# Shaping a nanobody against a MarR family protein

The target was a MarR family protein from Actinomyces massiliensis.

Target sequence: MTTAQFTAMAALANGERTQAEVAVAIAVDPRNIGATVKQLVAVGWVQTRRHPEDARARLLSLTPEGQAWWSALQPTLRTERERFFQALTPKELSTLEDLLGRLESFHAGGSTNARDVEELDI

Starting nanobody, numbered sequentially along the chain: QVQLVESGGGLVQTGGSLRLSCAASGRTSSIYFMGWFRQAPGKEREFVSSILWDNGAPFYANSVKGRFTISRDNAKNTVYLQMNSLKAEDTAVYYCAASTNILFFGPFPENISYWGQGTQVTVSS

This is the structural model for those sequences.
């Protein structure tokens, strides 16, 4: 799964979103999100439906199979995050989180990086 | 490097069974998942099944659900695919697959780190 596919799955893990909202959440070019969604639909992990109030918009959600895959992967991702950050004490890691958050807040100008909070959850 | 060696392919009649094995060797501690893909003549390589190495969670393509079972033996670094109720449509070269990047878990052949040489499965009617 590409980084774009992974982050799209993460963006949908907590509920249905428009394709445009997913593109914003994962900071990809809107022209490229269509290919990512098509691949995820083809493998049966994402489903689409027409937006009830805008026929040009699509709503995306995880299928039961996509949700099962996502849920089964989470313990392994958690372990790998712990191993990756094990060179830092819990205090150092908390400080790093604060520093990155301050930089993100200072530079927030309408472009939200799709770095998932889950990837940084310690 | 990781080396993958498949075995267990062959000729079987419709409704029969086969068990594929894939033994991993080399730097196997970096494997996050293993699985199986297949390629029929004139078709693209398609996902069959995969298993997460750490927790044993299995995943299946819809076309094989209920008929195929993936399992693992961590002590032998081996994954198995038990194929039951075989159909002519299951005829293909079956490739063992392994990935060393957790983000590449899934049915996407372009994201696989290592492939076996393949083993032929032929289902005759």
């Amino acid at each position: 799964m590409t980084t774009a596919q992974f982050t799209a799955m993460a963006a949908l893990a907590n509920g249905e979103r428009t394709q445009a909202e997913v593109a914003v959440a994962i900071a990809v070019d809107p022209r490229n999100i269509g290919a990512t969604v098509k691949q995820l639909v083809a493998v049966g992990w994402v489903q689409t439906r027409r937006h009830p109030e805008d026929a040009r918009a699509r709503l995306l959600s995880l299928t039961p199979e996509g949700q099962a895959w996502w849920s089964a992967l989470q313990p392994t991702l958690r372990t790998e995050r712990e191993r990756f950050f094990q060179a830092l004490t819990p205090k150092e890691l908390s400080t790093l989180e604060d520093l990155l958050g301050r930089l993100e807040s200072f530079h927030a100008g309408g472009s939200t990086n799709a770095r998932d909070v889950e990837e940084l959850d310690i | 490097q990781v080396q993958l060696v498949e075995s267990g392919g062959g000729l079987v009649q419709t409704g029969g069974s086969l068990r594929l094995s894939c033994a991993a060797s080399g730097r196997t501690s970096s494997i996050y998942f293993m699985g199986w893909f297949r390629q029929a003549p004139g078709k693209e390589r398609e996902f069959v099944s995969s298993i997460l190495w750490d927790n044993g969670a299995p995943f299946y393509a819809n076309s094989v659900k209920g008929r195929f079972t993936i399992s693992r033996d961590n002590a032998k670094n081996t994954v198995y695919l038990q194929m039951n109720s075989l159909k002519a449509e299951d005829t293909a070269v079956y490739y063992c697959a392994a990935s060393t990047n957790i983000l590449f878990f899934g049915p996407f052949p372009e994201n696989i780190s290592y492939w076996g040489q393949g083993t032929q499965v032929t289902v005759s009617s």

All structures and effects on binding described here came from computation, not from experiment.

## The CDR2 loop and its CDR3 neighbours

Step 1 made the change F105→W in the nanobody's CDR3, and affinity was expected to stay about the same. The starting design had no reliable predicted placement on the target, and the larger aromatic ring did not supply one, so there were no contacts to compare. The starting sequence remained the baseline.

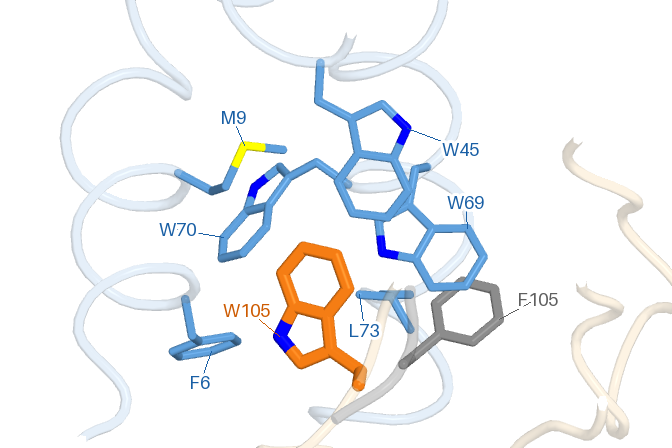
F105→W near target residues F6, W45, W69 and L73, with the old side chain in gray, the new one in orange and the target's residues in blue. Throughout, dashed lines are the polar contacts of just the one model drawn; the text follows the consensus of the predictions, so the two can differ.

Step 2, A57→F in CDR2, was expected to enhance affinity. The complex now had a well-defined arrangement, with the new ring lying against the target's A68, W69 and A72. Alanines leave room on a helix surface and tryptophan offers a broad nonpolar face, so phenylalanine probably covered a patch that a methyl group could not. This design became the baseline.

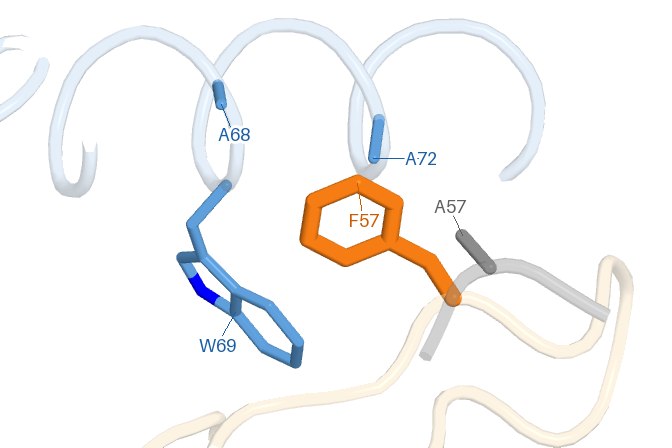
A57→F beside target residues A68, W69 and A72.

In step 3, D54→Y in CDR2 brought an expected reduction in affinity. The aspartate had formed a hydrogen bond with the target's T76, whereas the tyrosine variant could not be placed with confidence. Tyrosine can also form hydrogen bonds, but its hydroxyl sits much farther from the backbone and may have been unable to serve the same partner. D54 was kept.

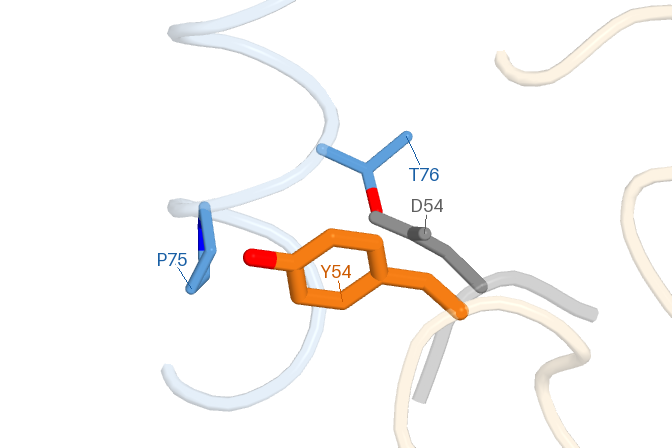
D54→Y with target residues P75 and T76.

Step 4 combined F57→N in CDR2 with F108→Y in CDR3, and the pair was expected to reduce affinity sharply. The binder's F57 had covered target residues A68, W69 and A72, while its F108 had rested among Q5, Q39, L40, V43 and W45. No dependable arrangement remained. Both changes brought polar groups to largely nonpolar contacts, but their effects could not be separated, and neither was kept.

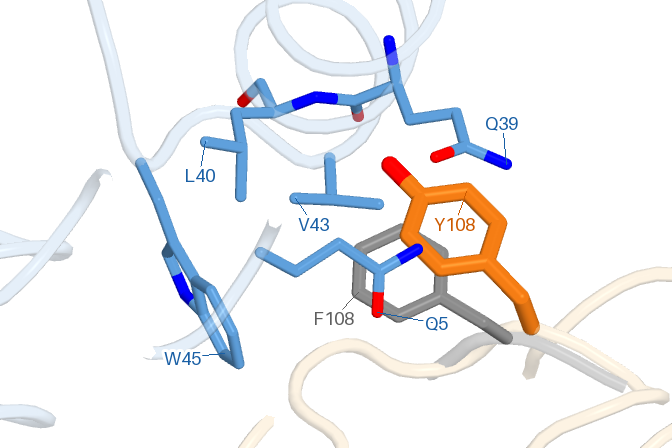
F108→Y, with the variant laid onto the earlier design's pose, among target residues Q5, Q39, L40, V43 and W45.

For step 5, N55→F in CDR2, the expectation was a large reduction in affinity. The asparagine had made a hydrogen bond to the backbone of the target's A72, which a phenylalanine side chain cannot do, and the variant's position became uncertain. An aromatic ring had helped only two residues away, but this site appeared to need a small polar group. The baseline stood.

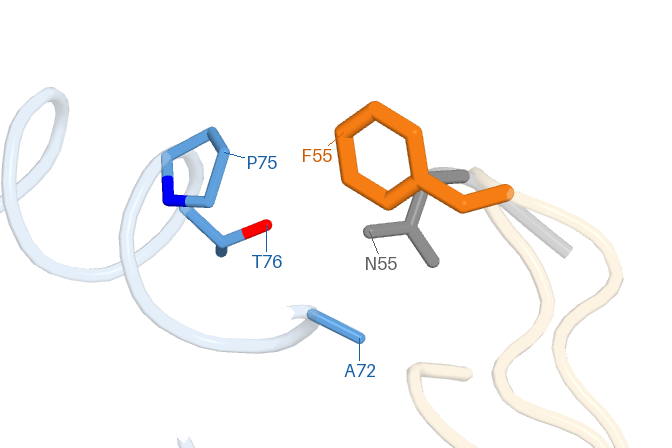
N55→F near target residues A72, P75 and T76.

Step 6 tried G106→D in CDR3, which was expected to reduce affinity. The glycine had only grazed the target's W45, and with aspartate the binding mode was unresolved. So light a contact explained little, although a charge beside a tryptophan-rich surface may have been costly to shield from water. The change was dropped.

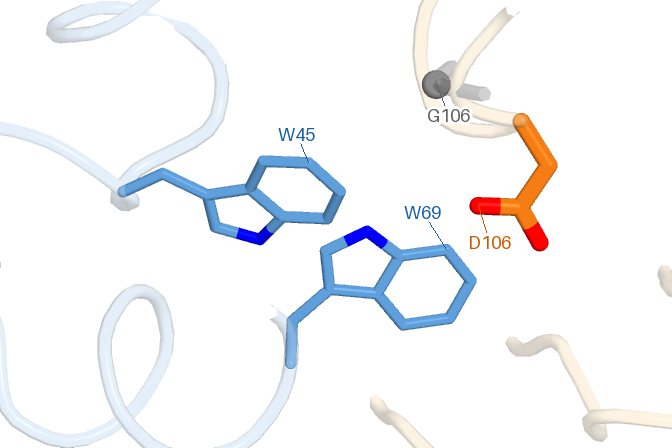
G106→D near target residues W45 and W69.

Step 7 returned to CDR2 with D54→I, and affinity was expected to fall steeply. Isoleucine cannot reproduce the aspartate's hydrogen bond to the target's T76, and again no trustworthy placement emerged. Together with the tyrosine result, this suggested that a short polar side chain suited the position better than a bulky one. The baseline kept its aspartate.

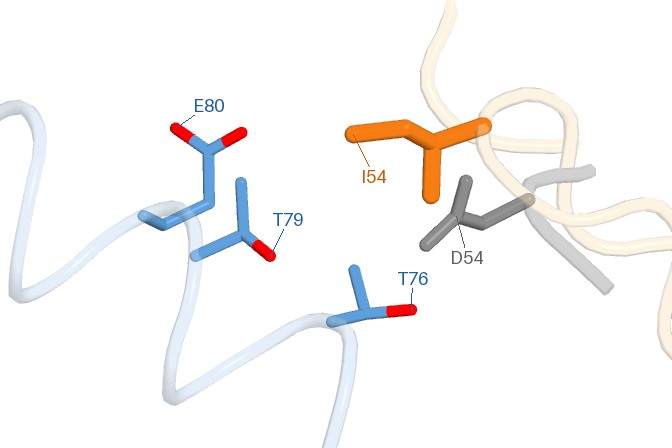
D54→I with target residues T76, T79 and E80.

## CDR3 and the surface around the target's Q5 and W45

Step 8 paired S50→G in CDR2 with F108→L in CDR3 and was expected to reduce affinity. The serine had just brushed the target's W69, while the phenylalanine had sat against Q5, Q39, L40, V43 and W45. The variant's contacts could not be assigned reliably. Leucine may have filled the ring's site less well, or glycine may have loosened CDR2. Both changes were discarded.

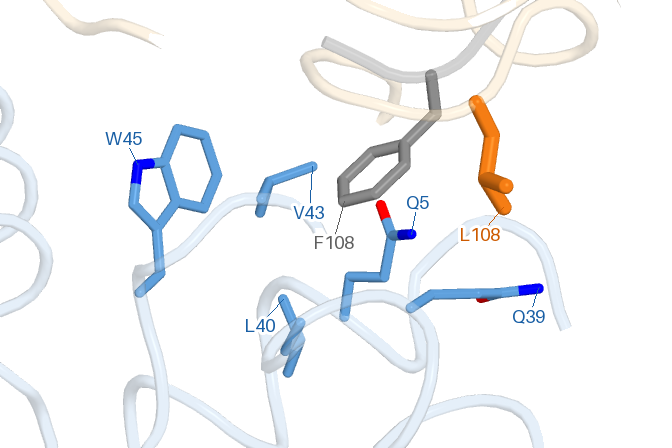
F108→L among target residues Q5, Q39, L40, V43 and W45.

A large reduction in affinity was expected from step 9, which made F105→P and F108→Y together in CDR3. The binder's F105 had lain against the target's F6, W45, W69 and L73, and its F108 in the neighbouring site around L40 and V43. With both replaced, the complex lost its defined arrangement. Proline removes bulk and restricts the backbone, while tyrosine adds a hydroxyl that needs a partner. Either could have been responsible, and the baseline was unchanged.

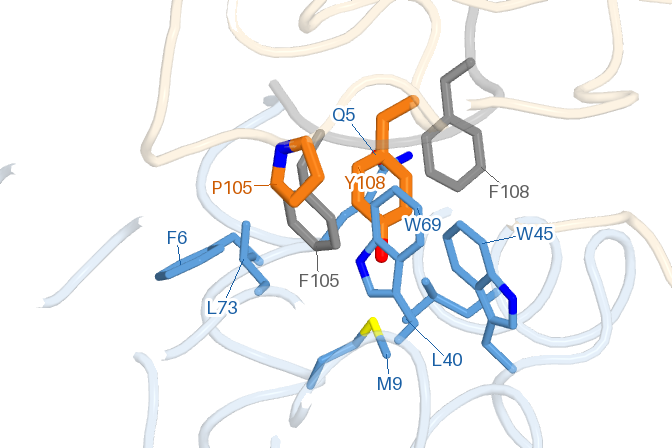
F105→P and F108→Y with target residues Q5, F6, L40, W45, W69 and L73.

Step 10, F105→L alone, was expected to enhance affinity greatly. Leucine kept the contacts with the target's F6, W45 and W69, gave up L73 and reached Q5. Elsewhere, the backbone of the binder's L103 gained a hydrogen bond to the target's T3, while the binder's N111 lost one to Q5. A smaller, more flexible nonpolar side chain may have let the loop settle better against this aromatic surface. This variant became the baseline.

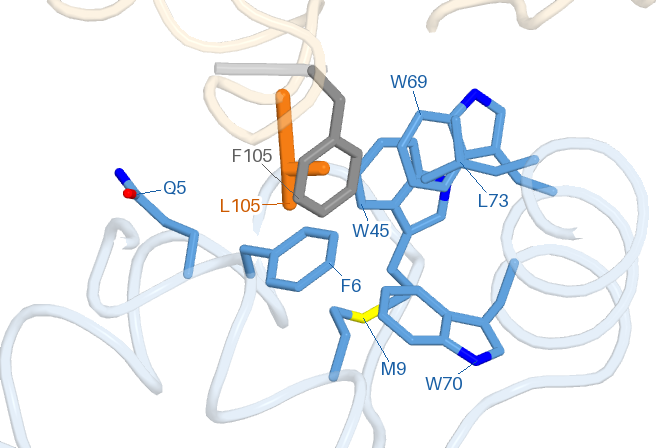
F105→L among target residues Q5, F6, W45, W69 and L73.

With N111→L in CDR3, step 11 was expected to reduce affinity severely. In the baseline the asparagine made only glancing contact with the target's T3 and Q5, yet the leucine variant had no convincing placement. Those contacts did not account for so large an effect. The amide may have supported the loop's shape or simply suited its polar surroundings, and it was retained.

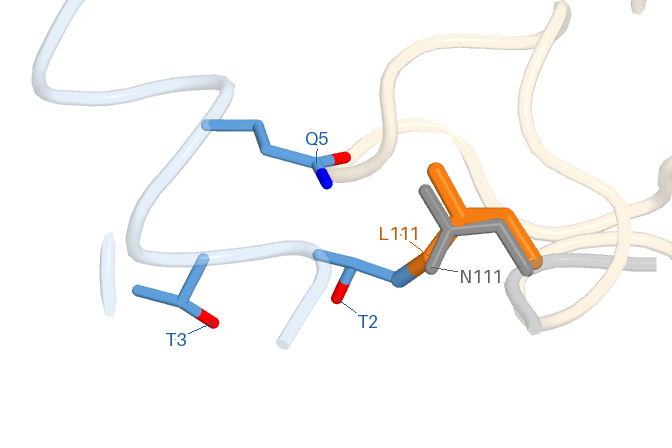
N111→L near target residues T2, T3 and Q5.

Step 12 changed only F108→P, and a large drop in affinity was expected. The ring had spanned the target's Q5, Q39, L40, V43 and W45, and without it the binding mode was uncertain. This was direct evidence that the position mattered, although proline could have acted through lost surface, a distorted backbone or both. F108 stayed.

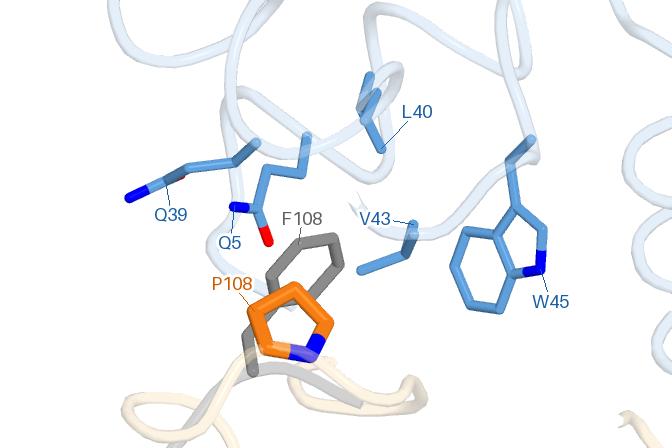
F108→P among target residues Q5, Q39, L40, V43 and W45.

## Contacts near the target's W69 and N-terminus

Step 13 introduced L52→I in CDR2, with an expected enhancement of affinity. Leucine had touched the target's A72 and L73, and isoleucine held both while adding W69. The two residues are equal in size, but isoleucine branches closer to the backbone, which probably put nonpolar surface nearer the tryptophan. The change was carried into the baseline.

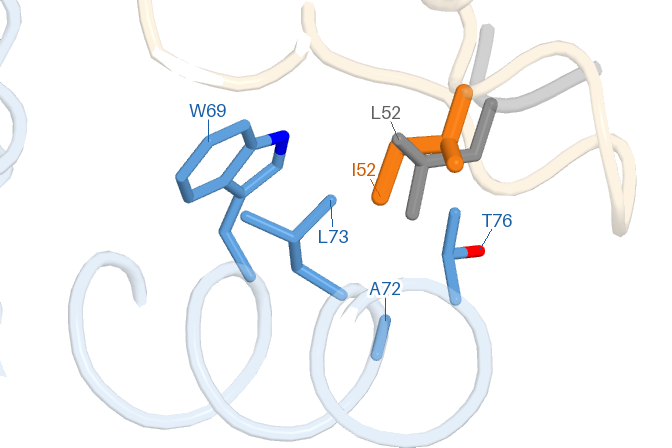
L52→I beside target residues W69, A72, L73 and T76.

Affinity was expected to drop sharply with step 14, L105→V in CDR3. Where leucine had reached the target's Q5, F6, W45 and W69, valine touched only F6. The losses spread: the binder's F59 left the target's V43, its F108 left W45, and its E110 lost a hydrogen bond to Q5. Valine was apparently too short to bridge the site and keep its neighbours seated, so leucine was kept.

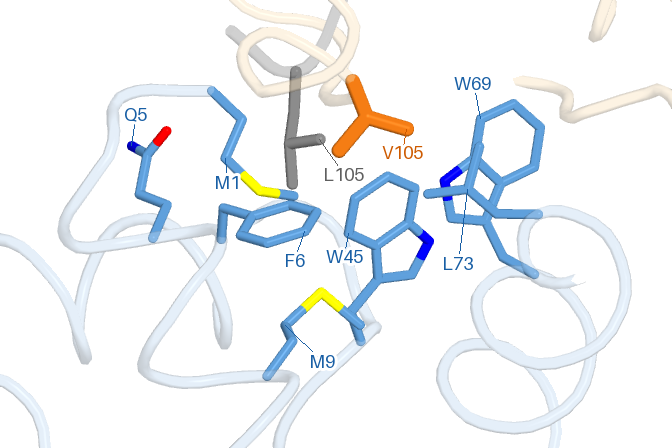
L105→V with target residues Q5, F6, W45 and W69.

Step 15, F104→L in CDR3, was expected to leave affinity essentially unchanged. Phenylalanine had rested on the target's T2 and T3, and leucine kept only T2. The lost contact seemed to matter little, perhaps because the ring was not essential at this end of the target's chain. With no clear gain, the baseline retained F104.

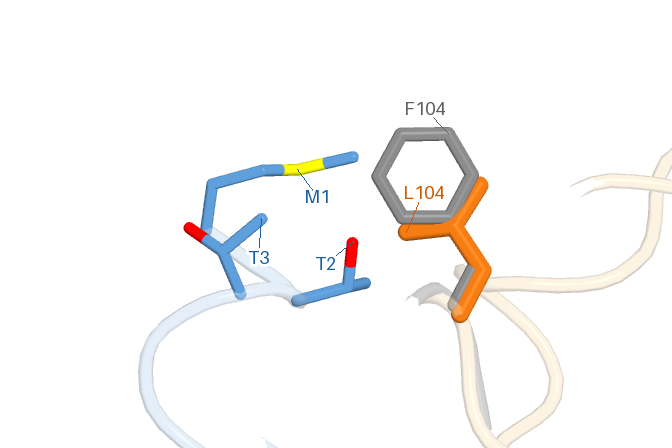
F104→L near target residues M1, T2 and T3.

Step 16 made two CDR3 changes, G106→P and S113→T, which together were expected to enhance affinity. Neither old residue had a persistent contact with the target. The proline now met the target's W69 and the threonine met M1, although the binder's F108 lost touch with W45. Proline may have stiffened the loop while offering a nonpolar ring, and threonine added a methyl group. The credit could not be divided, and both entered the baseline.

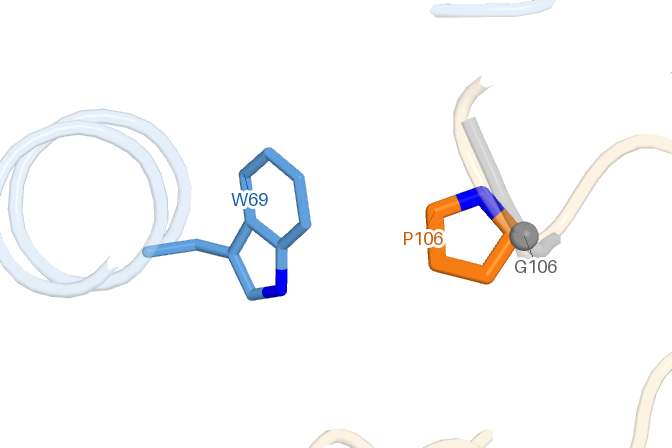
G106→P beside target residue W69.

In step 17, F57→L in CDR2 and F108→H in CDR3 were expected to reduce affinity substantially. The first ring had covered the target's A68, W69 and A72, and the second had contacted Q5, Q39, L40 and V43. The variant could not be positioned reliably. Leucine lacks a flat aromatic face and histidine is smaller and more polar than phenylalanine, so either site could have suffered. Neither change was adopted.

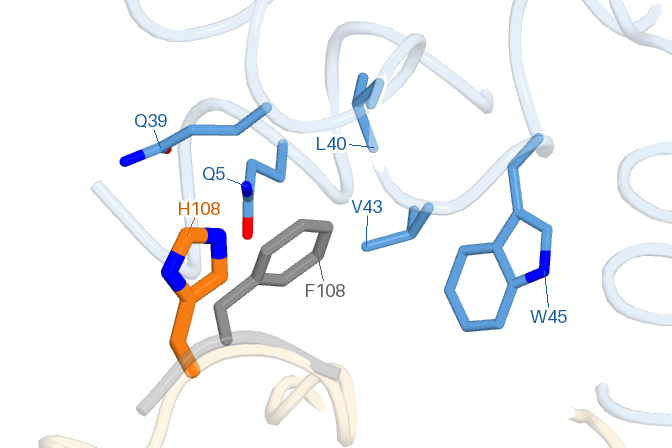
F108→H among target residues Q5, Q39, L40, V43 and W45.

## The interface as a whole

The best design was the baseline from step 16, carrying L52→I, A57→F, F105→L, G106→P and S113→T. It had a confidently predicted interface and was expected to have much higher affinity than the starting nanobody.

Its sequence was: QVQLVESGGGLVQTGGSLRLSCAASGRTSSIYFMGWFRQAPGKEREFVSSIIWDNGFPFYANSVKGRFTISRDNAKNTVYLQMNSLKAEDTAVYYCAASTNILFLPPFPENITYWGQGTQVTVSS

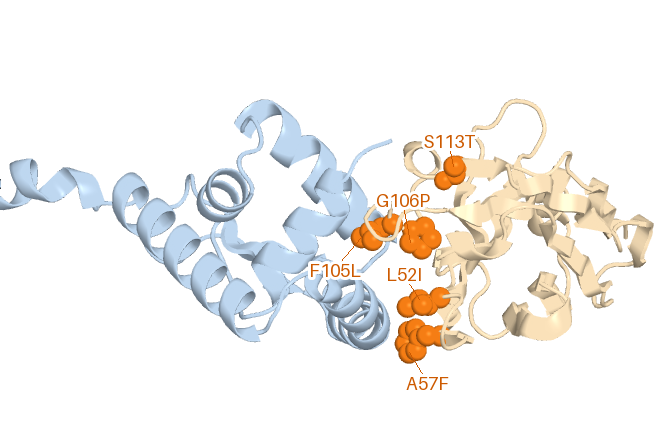
The whole final complex, with the target in pale blue, the binder in pale orange and the side chains that differ from the start as orange spheres.

The predictions favored a well-fitted nonpolar core around the target's W69, which was contacted by the binder's F33, I52, F57, F59, L105 and P106. Within it, they preferred phenylalanine to alanine at 57, isoleucine to leucine at 52, and leucine to either phenylalanine or valine at 105. Proline at 106 and threonine at 113 were supported only as a pair. Next to this core, the binder's F108 covered the target's Q5, Q39, L40 and V43. Every variant that replaced it fared worse, though only proline was tried alone. Position 104 was more forgiving, accepting leucine about as well as phenylalanine.

Around these contacts, the predictions favored small polar side chains: the binder's D54 for the target's T76, N55 for the backbone of A72, and N111, which in the best design formed hydrogen bonds to Q5 and the backbone of T2. Other modelled polar links, never tested by a change, joined the binder's Y32 to the target's E80, its framework K65 to E65, and its E110 to M1, Q5 and Q39.

The changes to avoid, by these predictions, were bulky or greasy replacements at binder positions 54, 55 and 111, aspartate at 106, a side chain as short as valine at 105, and loss of the phenylalanine at 57 or 108.